# A Minibinder at the Surface of a GrpB Family Protein

The target was a GrpB family protein from Archaea.

Target sequence: MYAEEKRRILEVIGDRIDAIEHIGSTSIPGMRSKPTIDILIAVNDLDLVASCIEPLRAIGYEYRPMSKEIIPNTEYFRKGPSGANTHHIRMVKTGSSLWSEYVLFRDYLRSHPEARIEYERLKEAAYEKQGRYLPLDAKRSFIESILAKADSEQQAHQTRGKRS

Starting binder: SLAKELIELFEEALEDTEDIAHMQAFERFKKSQNGDLESRKRMYRSVKPFLKEIFESGQSSLSDEEFEKAIKILDKLIEEN

Predicted complex (target, then binder):
């Protein structure tokens, strides 16, 4: 599902993007997932979004501009029926912190089953106690703890290589 | 307060999200509540279409009644003196 959509996107805007990644729960084996495929796209400059609108519309994406007051530094497209979108594009600037956070979080959960299990357990416990999903600040705190662990692993590798 | 009720509804609206940009949006909204009246009103005007998008796209866990309540609160806060 993702691989075919990636090919379609690259055919119409590939000359304008620096990277494209599968993100969100559908990108992490062993996680419960919604049917919506989340796609992360890096562009050198977000002003390039204007040149992407019509090519992406030709393959079913609708551009949904939002105020920079609430959601700056990113652009968003959706594909599929209202209430049941099949694909979402999150477009960010190459090298941005948003890019790094999305990719590091996904990669850590891909390689650390214990982290996947803990995340699912937190969501299940919240649902059992309150009848709703994990509170957003708790979810963000979990993500930040994962990013800190990922950063510590990277720094440990770099530090070992520095001393002669 | 109406602002407190909105914070709770906004968080509930996003409780299914795994999109880091949505979490960033919520953090920006909460921080804006410490701002002056005009900056808070600008934020409420920005939040209204954002919540409509996540509701219409199926990304929100709000019921129809909760969504309508959030919009009504936003309208009242936009008109605040």
């Amino acid at each position: 599902m993702y691989a075919e959509e990636k090919r379609r996107i690259l055919e119409v805007i590939g000359d304008r993007i620096d990277a494209i990644e599968h993100i969100g729960s559908t990108s992490i084996p062993g996680m419960r997932s919604k049917p919506t495929i989340d796609i992360l796209i890096a562009v050198n400059d977000l002003d390039l979004v204007a040149s992407c609108i019509e090519p992406l519309r030709a393959i079913g994406y609708e551009y949904r501009p939002m105020s920079k007051e609430i959601i700056p530094n990113t652009e968003y497209f959706r594909k599929g029926p209202s209430g049941a979108n099949t694909h979402h594009i999150r477009m960010v600037k190459t090298g941005s912190s948003l890019w790094s956070e999305y990719v590091l979080f996904r990669d850590y959960l891909r390689s650390h089953p214990e982290a996947r299990i803990e995340y699912e357990r937190l969501k299940e416990a919240a649902y059992e106690k309150q009848g709703r999903y994990l509170p957003l600040d708790a979810k963000r705190s979990f993500i930040e703890s994962i990013l800190a662990k990922a950063d510590s692993e990277q720094q440990a590798h770099q530090t070992r290589g520095k001393r002669s | 307060s109406l602002a407190k009720e909105l914070i709770e509804l906004f968080e509930e609206a996003l409780e299914d999200t795994e999109d880091i940009a949505h979490m960033q949006a919520f953090e920006r909204f909460k921080k804006s509540q410490n701002g002056d009246l005009e900056s808070r009103k600008r934020m409420y005007r920005s939040v209204k279409p954002f919540l409509k998008e996540i509701f219409e796209s199926g990304q929100s866990s709000l019921s129809d009644e909760e969504f309508e309540k959030a919009i009504k609160i936003l309208d009242k806060l936009i008109e605040e003196n």

All structures and binding effects described here were predicted by computer, not measured in a laboratory.

## The first loop and its neighboring helices

The first mutant was D19Y/A25G/F29M. The binder's loop residue Asp19 had formed a salt bridge with target Arg90 and a hydrogen bond with target Tyr102. In helix 2, Ala25 had rested on target Ile70, which Phe29 only grazed. Predicted affinity sank far below that of the baseline, at this point the starting design. Tyr19 hydrogen-bonded to target Asp38 but gave up both original bonds, and Gly25 scarcely reached Ile70. Lost charge pairing and a helix loosened by glycine were plausible causes, though the edits could not be separated.

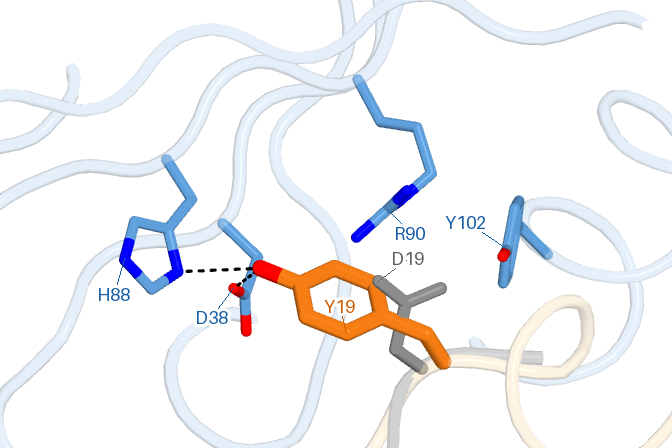
D19Y beside target Asp38, Arg90 and Tyr102, with the old side chain gray, the new one orange and target residues blue. These views use one predicted model apiece and draw its polar contacts as dashes; the description keeps to bonds found in a majority of the models.

E11Q/E12S/E53S replaced three binder glutamates. In helix 1, Glu11 had hydrogen-bonded to the backbone of target Leu136, and Glu12 had brushed Arg132. In helix 3, Glu53 had bridged to target Arg64 and Arg78, hydrogen-bonded to Tyr76 and lain against Met66. The complex was predicted to form less readily. Gln11 lost the backbone bond, and Ser53 kept only a hydrogen bond to Arg64, probably being too short and lacking the charge to hold both arginines.

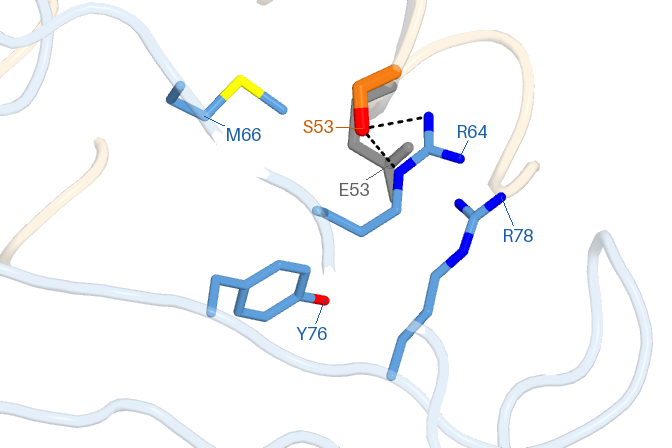
E53S with target Arg64, Met66, Tyr76 and Arg78.

A25L/F29M/S57R altered the binder's Ala25 and Phe29, both beside target Ile70, and Ser57 in helix 3, which had lightly met target Tyr76, Arg78 and Gly83 to Asn85. The combination was predicted to be highly detrimental to binding. No reliable bound arrangement emerged, so crowding by Leu25 or repulsion between Arg57 and target Arg78 remained conjecture.

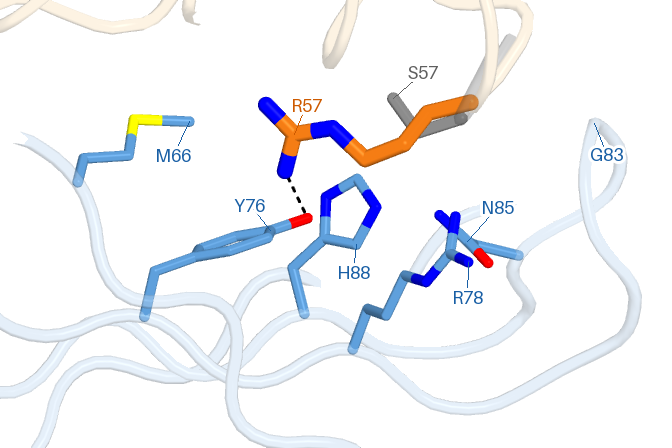
S57R with target Met66, Tyr76, Arg78 and Asn85.

A21D changed a helix 2 alanine that had touched target Ile71 and bonded through its backbone to Tyr102. The mutant was expected to bind about as well as the baseline. Asp21 gained a salt bridge with target Arg90 and hydrogen bonds to Tyr76 and Tyr102. However, the binder's Asp19 lost its hold on Tyr102 and lay near the like-charged target Asp38, so gains and losses may have cancelled.

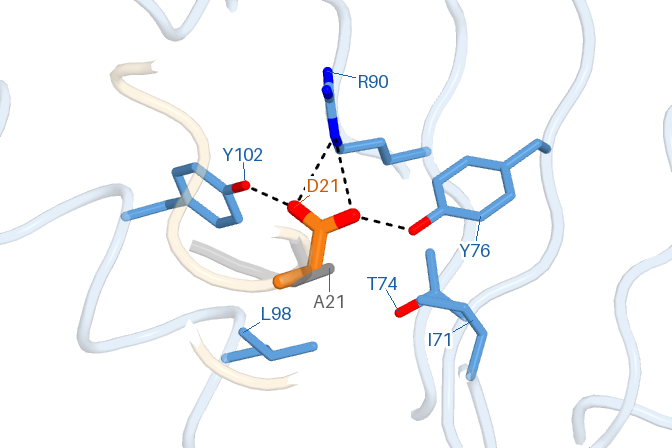
A21D among target Ile71, Tyr76, Arg90, Leu98 and Tyr102.

## The target's arginines and adjacent hydrophobic patches

E53G removed the binder side chain that had engaged target Arg64, Met66, Tyr76 and Arg78. The computed verdict was weaker binding. Gly53 hardly reached the arginines, and a new salt bridge between binder Glu15 and target Arg132 did not make up the difference. This single edit showed that Glu53 mattered, probably for its polar network and perhaps for helix stability too.

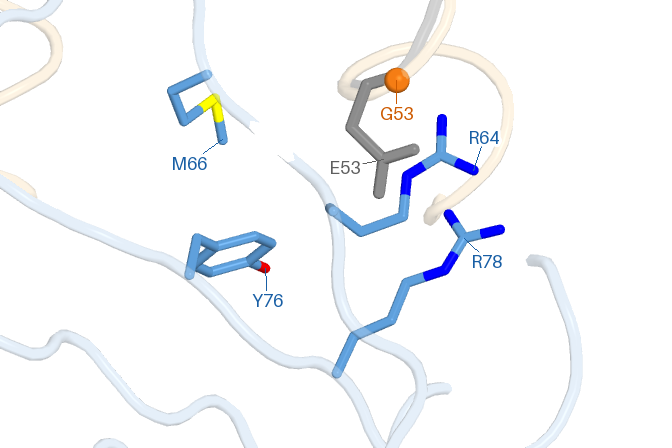
E53G with target Arg64, Met66, Tyr76 and Arg78.

D16F put an aromatic ring in the binder's first loop, where Asp16 had leaned on target Tyr133. Modelled binding was essentially unaltered. Phe16 leaned on the same tyrosine, suggesting that this contact demanded no particular chemistry. A salt bridge also appeared between binder Glu27 and target Arg140, without evident benefit.

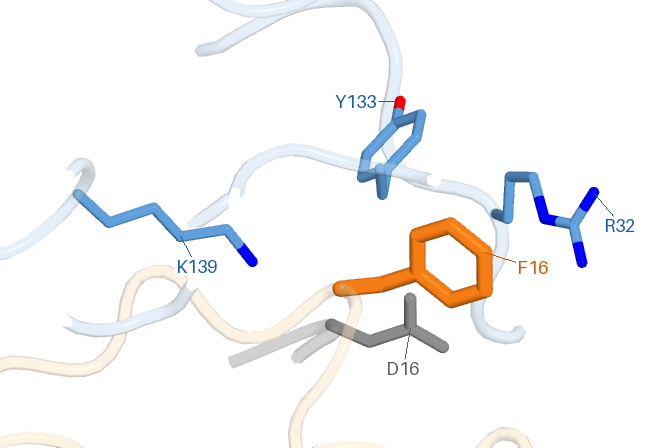
D16F near target Arg32, Tyr133 and Lys139.

F29Y added a hydroxyl to the binder ring that had skimmed target Ile70. Predicted affinity stayed about level with the baseline. Tyr29 made the same faint contact, and the retained ring presumably filled the same space.

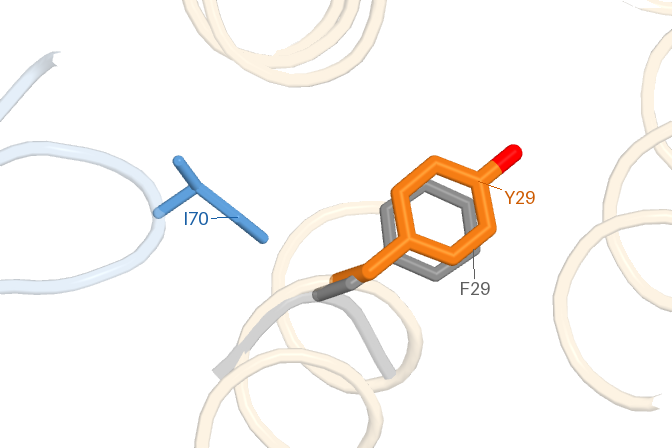
F29Y beside target Ile70.

M23R/F26S/F50Y edited three hydrophobic binder residues. In helix 2, Met23 had lain against target Lys139, Arg140 and Ile143, and Phe26 against Leu136. In helix 3, Phe50 had covered target Met66, Ile70 and Ile71. The mutant was predicted to associate less readily. Tyr50 kept its partners and Arg23 gained a salt bridge with target Glu101, but Ser26 nearly lost Leu136, and binder Glu11 lost its bond to that residue's backbone. Reduced cover over Leu136 was one possible cause among the three edits.

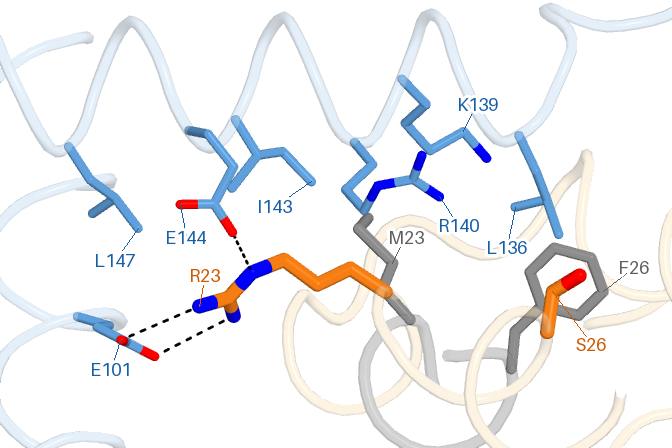
M23R/F26S with target Glu101, Leu136, Lys139, Arg140 and Ile143.

E12R reversed the charge of a binder residue that had only brushed target Arg132. The edit was predicted to be roughly neutral for binding. Arg12 sat close to that positive charge, but binder Glu15 formed a salt bridge with Arg132, which may have offset the repulsion.

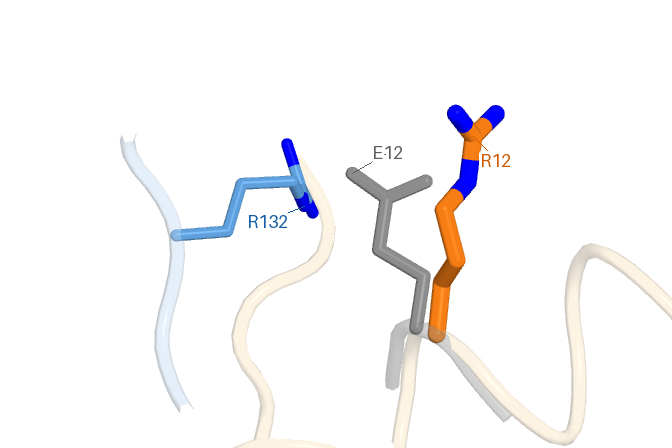
E12R next to target Arg132.

E15A shortened a binder loop residue that had rested on target Tyr133 and hydrogen-bonded through its backbone to Lys139. The mutant was expected to roughly equal the baseline in binding. Ala15 preserved both contacts, so neither seemed to need the carboxylate.

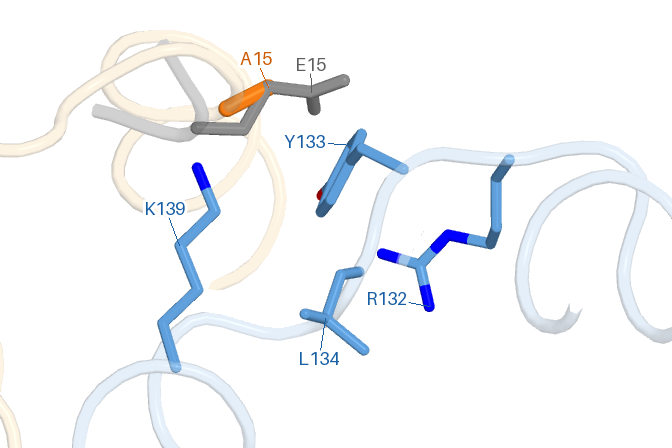
E15A with target Arg132, Tyr133 and Lys139.

F26L/R42Q/E53D involved the binder's Phe26, on target Leu136; Arg42 in helix 3, paired with target Glu69; and Glu53, between target Arg64 and Arg78. The prediction was for weakened binding. Leu26 still met Leu136, but Gln42 could form no salt bridge, and binder Glu11 again lost its hydrogen bond. Asp53 kept both salt bridges while losing Tyr76 and much of its packing. Reach may therefore have mattered alongside charge, although the other edits could also have been responsible.

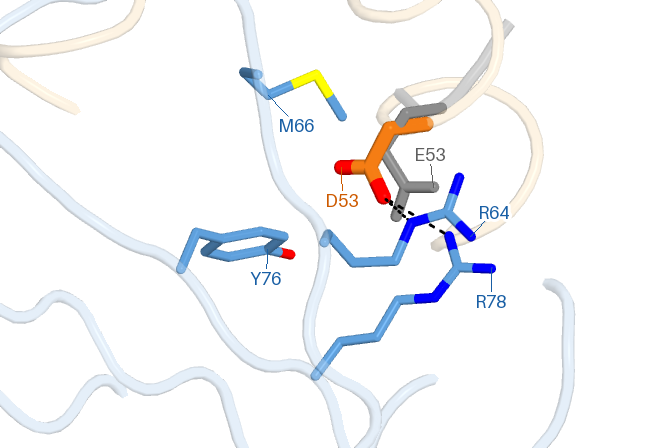
E53D with target Arg64, Met66, Tyr76 and Arg78.

## The target surface around Arg140 and Met66

M23I placed a branched side chain where the binder's methionine had touched target Lys139, Arg140 and Ile143. Modelled binding improved, and this mutant became the baseline. Ile23 kept only Arg140 as a packing partner, while binder His22 gained a hydrogen bond to target Arg90 and Glu12 settled against target Tyr133. The less flexible isoleucine may have seated helix 2 better, but its own contacts did not explain the gain.

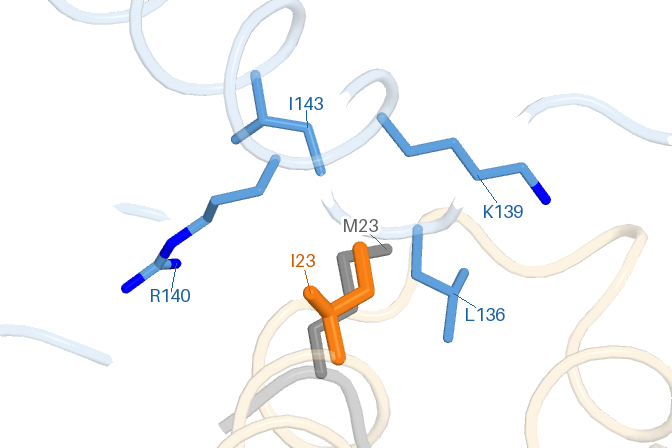
M23I with target Leu136, Lys139, Arg140 and Ile143.

E15K/E27L/P49E was built on that baseline. The binder's Glu15 had contacted target Tyr133 and Lys139, Glu27 in helix 2 had paired with Arg140, and Pro49 in helix 3 had just reached Met66. Predicted affinity rose, and all three edits were carried forward. Lys15 kept the existing contacts, Leu27 traded the salt bridge for packing on target Asp137 and Arg140, and Glu49 lay on Met66 and hydrogen-bonded to the Ser67 backbone. Binder Ile23 now also reached target Leu136. Broader packing and relief of a proline within a helix could both have helped, but no edit was tested alone.

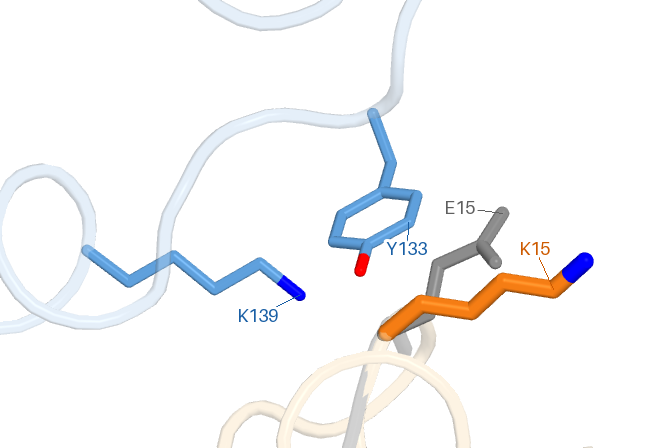
E15K with target Tyr133 and Lys139.

## The target's Ile70 loop and the interface rim

D16L/M43Q/F50I changed the binder's Asp16, by then only faintly touching target Lys139; Met43 in helix 3, on target Glu69 and Ile70; and Phe50, by then on Met66 alone. The mutant was expected to fall short of the baseline in binding. Leu16 met target Tyr133, Gln43 kept the same partners, and Ile50 left Met66 for Ile70 and Ile71. Binder Glu11 and Glu12 lost contacts with Tyr133. A polar amide against Ile70 or the missing ring on Met66 may have contributed.

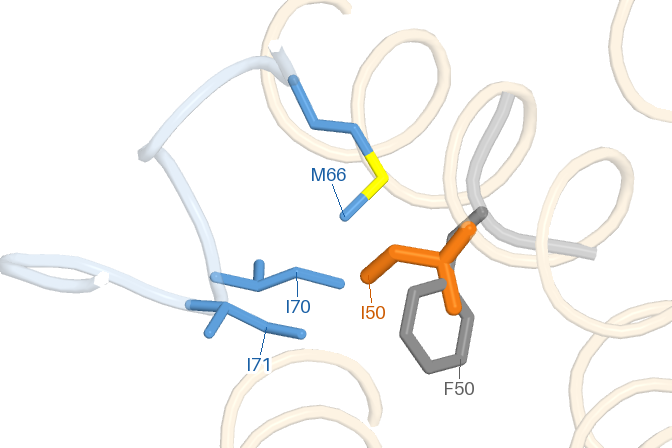
F50I with target Met66, Ile70 and Ile71.

S60I changed a loop serine after the binder's helix 3 that had made no lasting target contact. Computed binding was about unchanged. Ile60 merely grazed target Lys34, probably burying too little surface to matter.

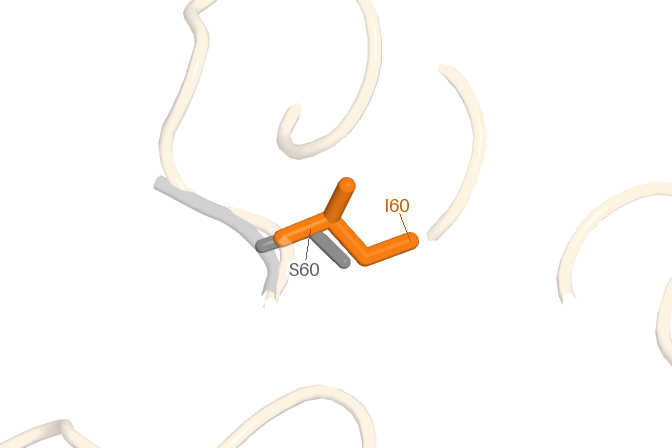
S60I, with no target residue near enough to be drawn.

F29T replaced the binder ring at the edge of target Ile70 with a small polar group. Modelled binding was greatly diminished, and no dependable docking was found. So faint a contact could not explain the loss. Since tyrosine had been tolerated and both Met29 mutants had fared badly, albeit with other edits, the ring may have supported the binder's own fold.

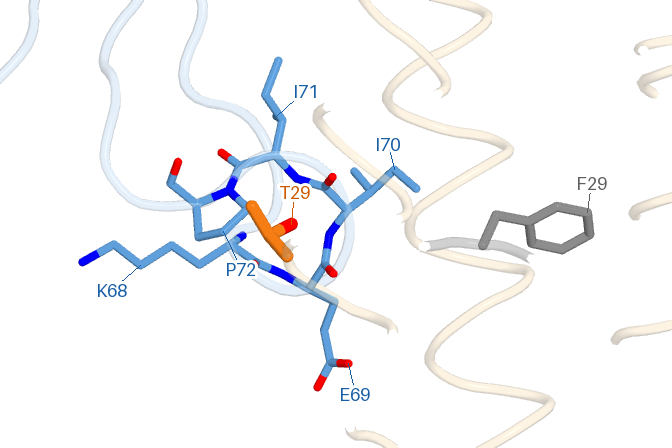
F29T laid onto the earlier design's pose, with target Glu69, Ile70, Ile71 and Pro72.

## The interface as a whole

The best design carried E15K/M23I/E27L/P49E. It was predicted to bind far better than the starting binder, with a confidently modelled interface.

Final binder: SLAKELIELFEEALKDTEDIAHIQAFLRFKKSQNGDLESRKRMYRSVKEFLKEIFESGQSSLSDEEFEKAIKILDKLIEEN

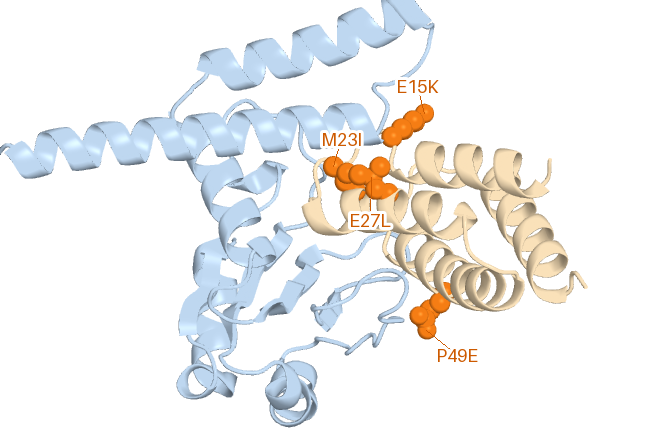
The final complex, with the target pale blue, the binder pale orange and the side chains that differ from the start as orange spheres.

The predictions favored a long acidic side chain at binder position 53, reaching target Arg64, Arg78 and Tyr76. They favored isoleucine over methionine at 23, within a hydrophobic face that included Phe26 and Leu27 against target Leu136 and Arg140. Leu27 and Glu49, the latter beside target Met66 and Ser67, were supported only jointly with Lys15. An aromatic ring was favored at binder position 29 despite its minimal target contact.

Evidence from combined edits also favored keeping the binder's Glu11 for the target's Leu136 backbone, Asp19 for Tyr102, Arg42 for Glu69, and nonpolar Ala25, Met43 and Phe50 along the Met66 to Ile71 loop. Binder positions 12, 15, 16, 21 and 60 tolerated the single edits tried. The predictions argued chiefly against shortening or neutralizing Glu53, removing the ring at 29 and, less certainly, making the hydrophobic contacts polar.